Minibinder design against PduH

Target, the PduH protein from Rubrobacteraceae (possibly a single domain of it): MPAAGRRNVTPDEPERPAIHVALGNEADERLYGRVAVGAEEEGIPCRLVPEEGSDAVALAFSAAGSSRLGVGVGVASGRVAVHERHMPAGRPVVATEAGDRAEDACRQAGSNAARLVIGVPLWLLQER

Starting design, a minibinder of 64 residues: MSPRLQELRRQQVEVAEGLENVRRQLAADPDDEEAQEKREAYVDELEEILRQLFEAVEEERRRQ

Structure prediction before any mutation:
């Protein structure tokens, strides 16, 4: 009997606030890396969160909802979306049909996501 | 930071605070029609502020 050999990813690990990124259909860690580069150029960290789906907007909305910064990026099926938790689910801040230019679109999405929170007091972004 | 960016950031913070307040009002009373109208107005305002913010940030980066 294995002693529960699976790795537990615990949501209560001590984490600094970060932009959450969700990858769906036709997206992988390479595209996450491009998002993270774009955000870190603006000084804001990213974290990859486990999600599934083919709708980049829905992924971004879910990611924004779980982020303490209130900002999420979703990548799926040749689309990249940036969402902010105050926007309605169907109204992302940015959505791009990237197609073959997915890497550049992901870097731009990371930069745009970071720009949503630069200069905003963190206590305002956090939920109680 | 340029004066335009500073003003857009101030507006962004103000609208986000308004949306937090309206969200609490709607959690307490989902049928509050005044709060529903305020929420829609704040969402439209936020969307426009964010669009202008991206333009202003791009303009500032290009001048560097």
């Amino acid at each position: 009997m294995p002693a529960a050999g699976r790795r537990n990813v615990t949501p209560d690990e001590p984490e600094r606030p970060a932009i959450h990124v969700a990858l769906g259909n036709e997206a992988d860690e390479r595209l996450y890396g491009r998002v993270a580069v774009g955000a870190e150029e603006e000084g804001i960290p990213c974290r990859l969160v486990p999600e599934e789906g083919s709708d980049a907007v829905a992924l971004a909305f879910s990611a924004a909802g779980s982020s303490r910064l209130g900002v999420g990026v979703g990548v799926a099926s040749g689309r990249v979306a940036v969402h902010e938790r105050h926007m309605p689910a169907g109204r992302p801040v940015v959505a791009t049909e990237a197609g073959d230019r997915a890497e550049d679109a992901c870097r731009q999405a990371g930069s745009n996501a970071a720009r949503l929170v630069i200069g905003v007091p963190l206590w305002l972004l956090q939920e109680r | 930071m340029s004066p335009r960016l500073q003003e857009l950031r101030r507006q962004q913070v103000e609208v986000a605070e308004g949306l937090e307040n309206v969200r609490r009002q709607l959690a307490a009373d989902p049928d509050d029609e005044e709060a529903q109208e305020k929420r829609e107005a704040y969402v439209d305002e936020l969307e426009e502020i964010l669009r202008q913010l991206f333009e202003a940030v791009e303009e500032e980066r290009r001048r560097q």

The site combined helical residues of the target (Glu42, Asn112, Arg115, Leu116, Ile118, Gly119, Trp123, Leu124), strand residues (Glu84, Val93, Val94) and loop residues, including His86, Met87, Pro88, Arg91 and Pro121. The starting design, with two helices, could not be confidently placed on the target. All structures and effects on binding were computed, and none was measured.

Round 1. E47M was predicted to be deleterious relative to the start. It exchanged an acid on helix 2 for a flexible nonpolar side chain, but neither design docked reliably, so no contact could explain the decline.

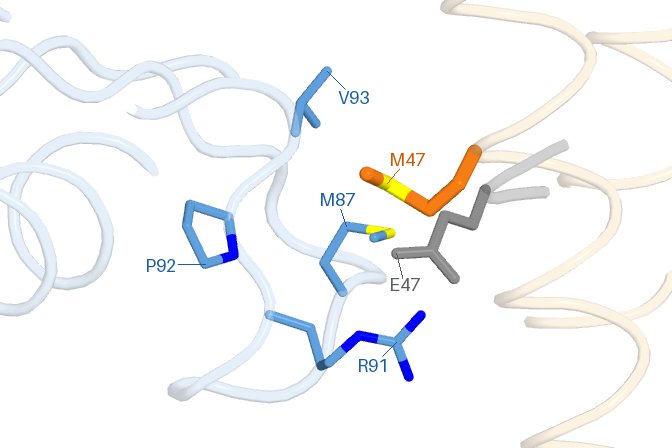
E47M near target Met87, Arg91, Pro92 and Val93, with the old side chain gray, the new one orange and target residues blue. These views use one predicted model apiece and draw its polar contacts as dashes; the description keeps to bonds found in a majority of the models.

Round 2. With A16N+L19Y, predicted affinity decreased. Helix 1 received a polar amide and a large aromatic ring. The binder's placement stayed uncertain, leaving the cause unknown.

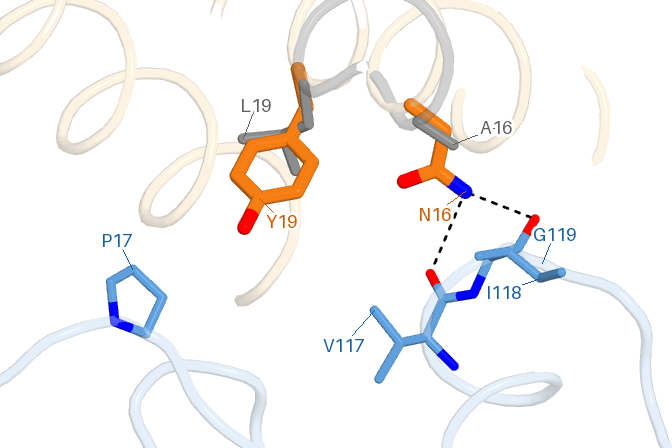
A16N+L19Y near target Pro17, Val117, Ile118 and Gly119, with the old binder laid onto the new pose.

Round 3. E20I+L53Y also lowered predicted affinity. Removing a charge from helix 1 and adding a ring to helix 2 produced no dependable complex to interpret. The starting design remained the current lead.

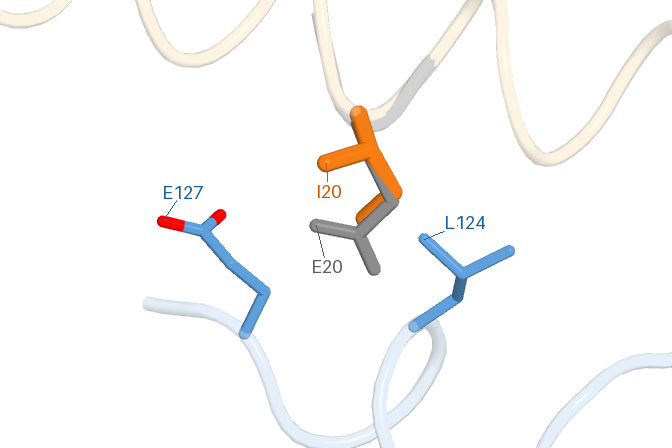
E20I near target Leu124 and Glu127, with the old binder laid onto the new pose.

Round 4. A16I+G18A+E47F+E58A was predicted to be strongly beneficial and became the current lead. A defined complex appeared, in which binder Ile16 packed against target His86 and Leu124, and binder Phe47 against target Met87, Arg91 and Val93. Binder Ala58 only grazed target Arg115. Binder Ala18 made no lasting contact, though alanine favors a helix more than glycine does. New hydrophobic surface on both helices plausibly settled the pose, but the contributions could not be separated.

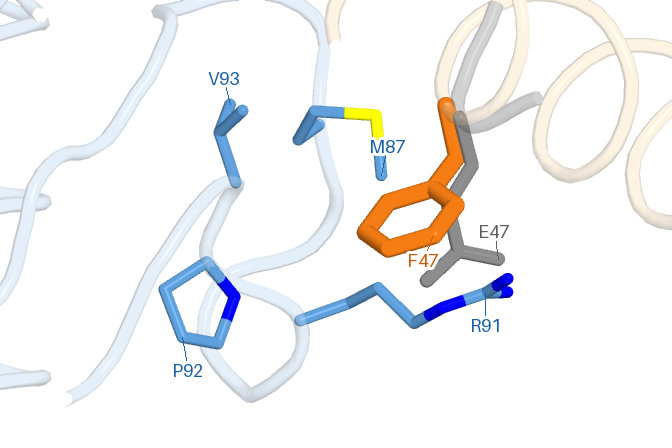
E47F beside target Met87, Arg91, Pro92 and Val93.

Round 5. Predicted affinity fell with R23K+R61K. Binder Arg23 had hydrogen-bonded to the backbone of target His86, whereas lysine made no persistent contact. Binder Lys61 kept the salt bridge to target Glu42, but lost arginine's packing there and lay near the like charge of target Arg115. Positive charge alone apparently did not substitute for arginine's reach and broad guanidinium group at one or both positions.

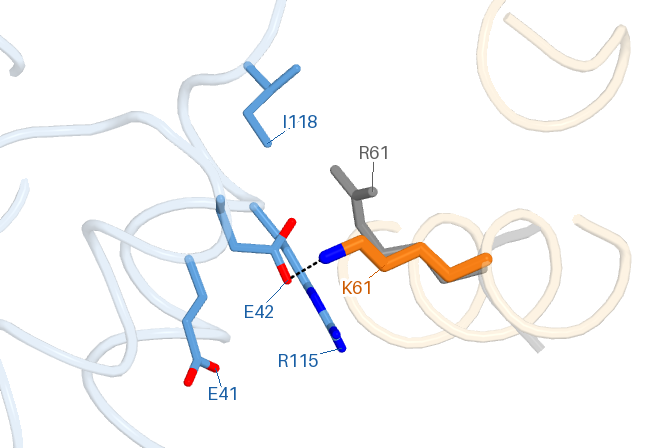
R61K beside target Glu41, Glu42, Arg115 and Ile118.

Round 6. E17K+E20D+V43K+L50A was predicted to be strongly deleterious, and the binder no longer docked reliably. On helix 2, Leu50 had packed against target Glu84, Met87, Val93 and Leu116, and Val43 against target Pro88. On helix 1, Glu20 had made a hydrogen bond to target His86 and a salt bridge to target Arg128, while Glu17 brushed target Trp123. Lost nonpolar packing was one plausible cause among several.

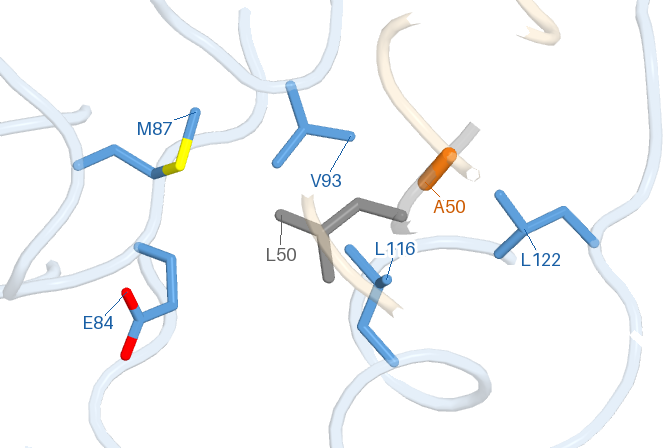
L50A beside target Glu84, Met87, Val93, Leu116 and Leu122.

Round 7. M1H+L19H caused a large decrease in predicted affinity. Binder Met1, in the terminal loop, had rested on target Gly119, and binder Leu19, on helix 1, on target His86. With histidines in their place the pose became uncertain, perhaps because the more polar rings suited one or both contacts poorly.

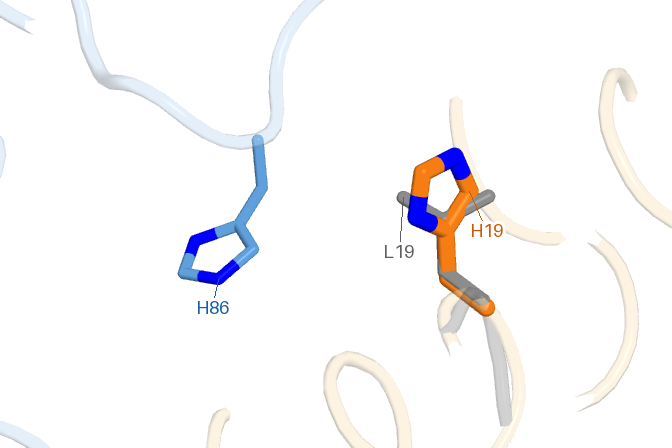
L19H near target His86, with the variant laid onto the earlier design's pose.

Round 8. L50M alone was predicted to be deleterious. Methionine reached the same target residues as leucine (Glu84, Met87, Val93 and Leu116), although binder Arg9 lost its packing on target Val120. The unchanged local contacts did not explain the decline; branched, less flexible leucine may simply have fitted better.

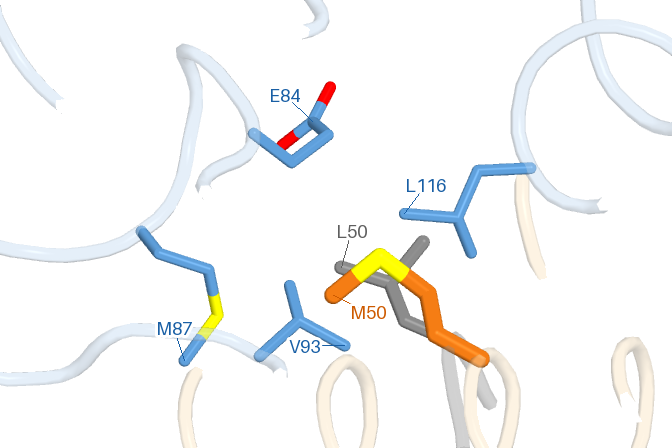
L50M beside target Glu84, Met87, Val93 and Leu116.

Round 9. R9M+R51N increased predicted affinity, and both replacements were carried forward. On helix 1, Arg9 had hydrogen-bonded to the backbone of target Arg115, Leu116 and Ile118 and packed on target Val117 and Val120; Met9 instead lay against target Gly119 and Pro121. On helix 2, Asn51 kept arginine's hydrogen bond to the target Val93 backbone, without the packing.

Elsewhere, binder Gln12 gained a hydrogen bond to the target Gly119 backbone, and binder Val13 and Leu53 gained packing on target Pro121 and Leu116, respectively. Binder Glu20 lost its hydrogen bond to target His86. The helices may have seated better overall, though neither replacement could be credited alone.

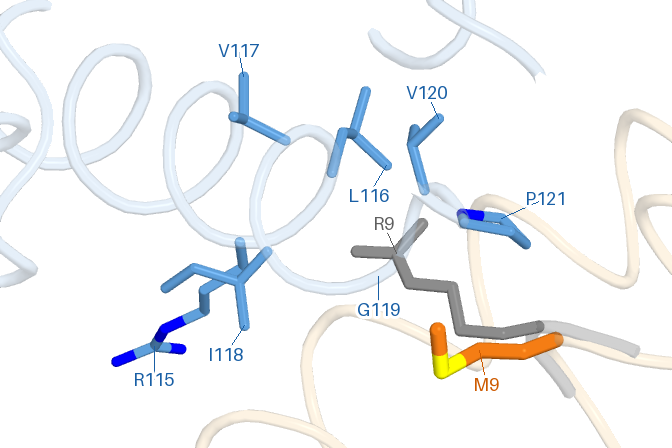
R9M beside the target stretch from Arg115 to Pro121.

Round 10. For E17D+D44E+L50N+R61M, predicted affinity dropped sharply. No reliable pose remained. Binder Asp44 and Arg61 had formed salt bridges with target Arg91 and Glu42, respectively, while binder Glu17 had no stable contact. Methionine could not form a salt bridge, and asparagine put a polar group where binder Leu50 had met target Met87, Val93 and Leu116. Either could have contributed.

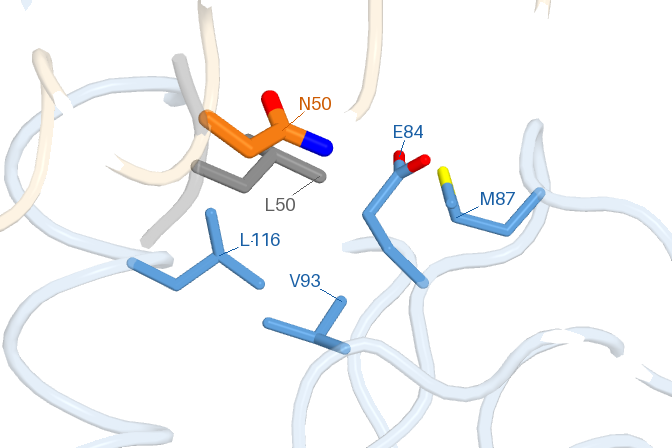
L50N beside target Glu84, Met87, Val93 and Leu116.

Round 11. F47N was predicted to be strongly deleterious. The binder's ring had covered target Met87, Arg91 and Val93, and with a small amide there the complex became uncertain. This single replacement suggested that the patch needed a broad nonpolar face, which methionine in round 1 may also have failed to supply.

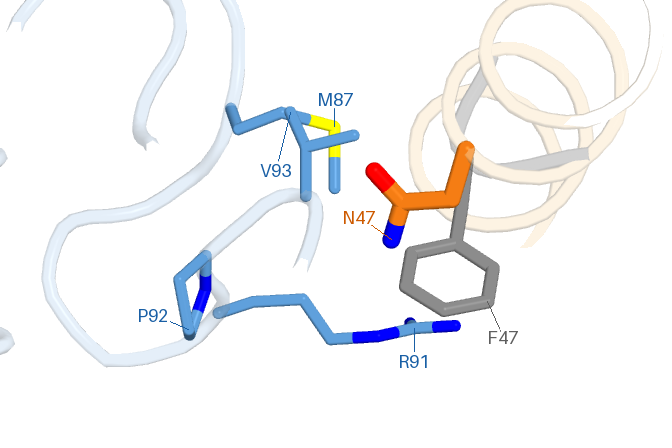
F47N near target Met87, Arg91, Pro92 and Val93, with the variant laid onto the earlier design's pose.

Round 12. N51F greatly reduced predicted affinity. Phenylalanine could not make the side-chain hydrogen bond from binder Asn51 to the target Val93 backbone and found no lasting contact instead. Binder Leu53 also left target Leu116, so in this design the effect seemed to extend along helix 2.

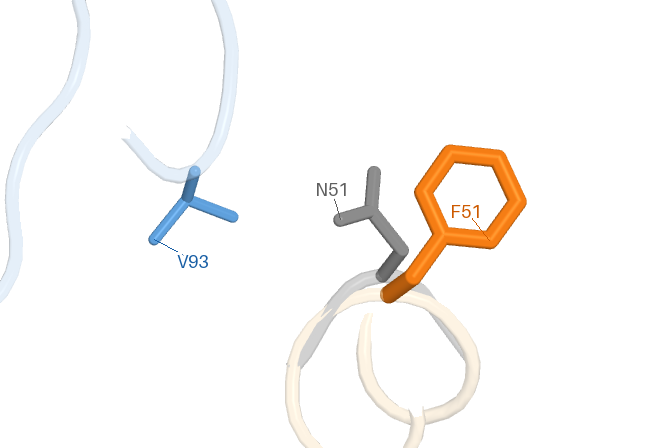
N51F near target Val93.

Round 13. A steep decrease in predicted affinity followed E17D+L50W. Binder Glu17 had no stable target contact to lose, so the likelier reason that docking became unreliable was tryptophan's bulk in the space binder Leu50 had filled among target Glu84, Met87, Val93 and Leu116.

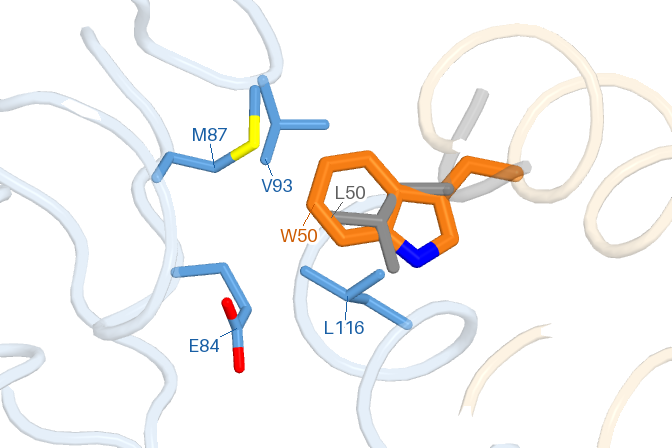
L50W beside target Glu84, Met87, Val93 and Leu116.

Round 14. F54I was predicted to be beneficial and joined the current lead. Binder Phe54 had packed on target Val93, Val94, Asn112 and Leu116; isoleucine gave up the two valines and added target Arg115. Binder Ala58 now packed on that arginine too, and binder Gln12 on target Leu124. There were costs: binder Leu53 lost packing on target Leu116 and Gly119, and binder Glu20 lost its salt bridge to target Arg128 and approached the like charge of target Glu127. The smaller side chain may have let helix 2 settle against the target helix.

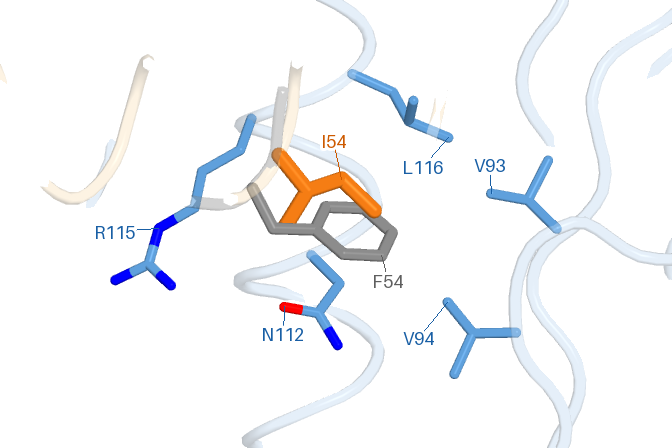
F54I beside target Val93, Val94, Asn112, Arg115 and Leu116.

Round 15. With R23F+I54L, the predicted effect was strongly deleterious. The pose became uncertain. Phenylalanine could not reproduce the hydrogen bond from binder Arg23 to the target His86 backbone, and leucine, branching farther out than isoleucine, may have fitted differently against target Asn112, Arg115 and Leu116. The two effects could not be distinguished.

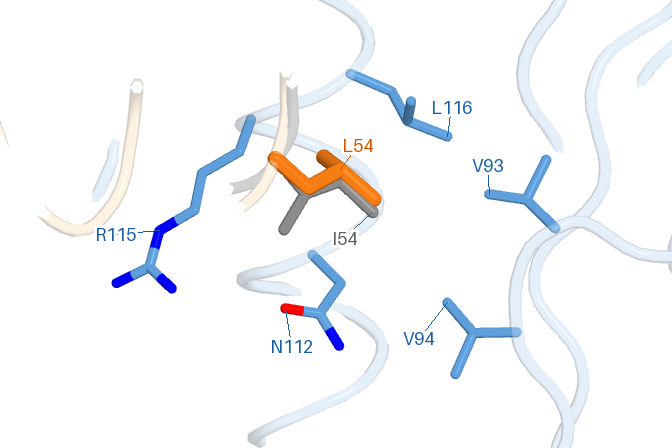
I54L near target Val93, Val94, Asn112, Arg115 and Leu116, with the variant laid onto the earlier design's pose.

Round 16. N51F, now in the design carrying Ile54, was predicted to be neutral and was not kept. The hydrogen bond to target Val93 was lost again, and the ring made only glancing contact with that residue. The contrast with round 12 suggested that the bond was not essential. Perhaps a ring at binder position 51 was easier to accommodate without Phe54 one turn away.

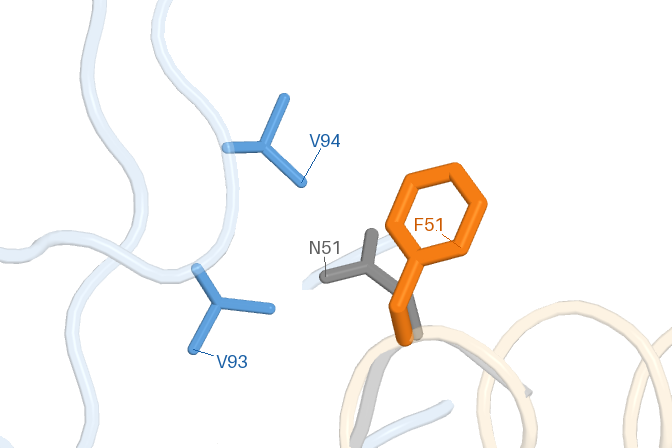
N51F near target Val93 and Val94.

Round 17. V13F+R61H left predicted affinity essentially unchanged, and the current lead stood. Binder Val13 had touched target Pro121, Trp123 and Leu124, whereas phenylalanine reached only Trp123. Binder His61 made a hydrogen bond to target Glu42 in place of arginine's salt bridge and packing. Binder Gln12 left target Leu124, while binder Glu20 moved away from target Glu127, so losses and relief of repulsion may have balanced.

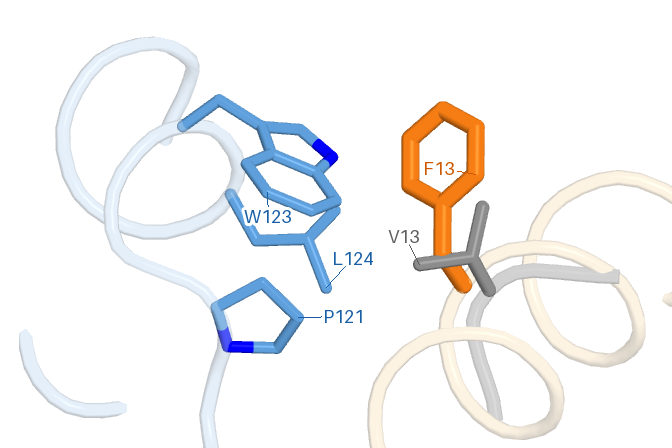
V13F beside target Pro121, Trp123 and Leu124.

Round 18. L53F was predicted to be neutral and was not adopted. Binder Leu53 had only skimmed target Gly119, while the ring packed on target Arg115, Ile118 and Gly119. However, binder Met9 lost target Pro121, and binder Gln12 lost its hydrogen bond and packing. Gains on helix 2 were apparently offset on helix 1.

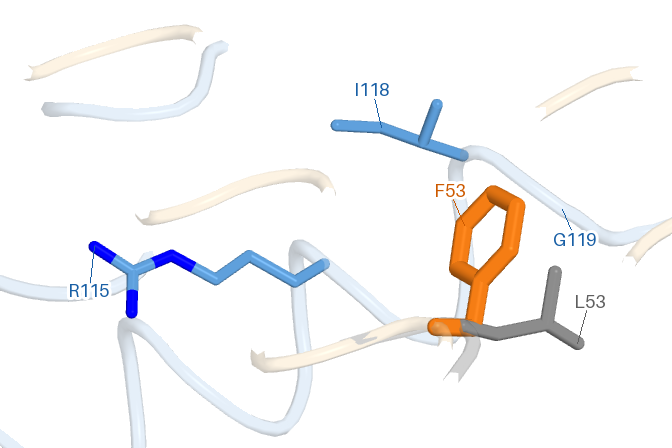
L53F beside target Arg115, Ile118 and Gly119.

The best design came from round 14 and carried R9M+A16I+G18A+E47F+R51N+F54I+E58A. It had a confidently modelled interface and much higher predicted affinity than the start.

Final design: MSPRLQELMRQQVEVIEALENVRRQLAADPDDEEAQEKREAYVDELFEILNQLIEAVAEERRRQ

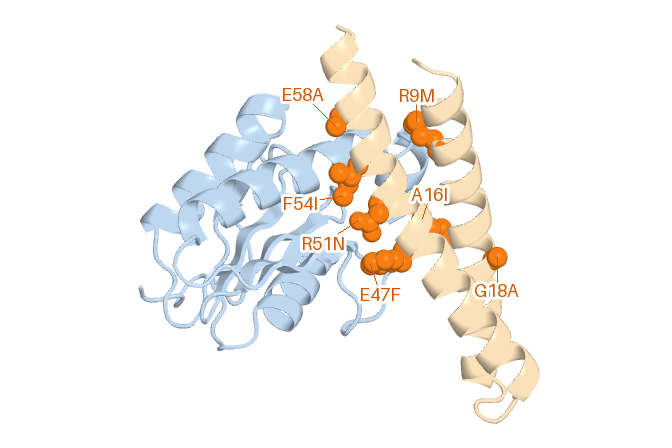
The whole final complex, with the target pale blue, the binder pale orange and side chains that differ from the start as orange spheres.

Against this target, the predictions favored a well-fitted hydrophobic face on binder helix 2: aromatic Phe47 over target Met87 and Val93, Leu50 between those residues and target Leu116, and compact Ile54 against target Asn112, Arg115 and Leu116. Single replacements supported each of these choices. On helix 1, the favored design placed nonpolar Met9, Val13 and Ile16 across target Gly119, Pro121, Trp123, Leu124 and His86, although these were never tested singly.

Around this core, the models favored hydrogen-bond donors for the target backbone, with binder Gln12, Arg23 and Asn51 reaching target Gly119, His86 and Val93, respectively. Binder Asp44 and Arg61 complemented the charges of target Arg91 and Glu42. The predictions argued against a small polar residue at binder position 47, departures from leucine at 50, and designs that gave up Arg23. Extra rings at binder positions 13, 51 and 53 brought no predicted gain.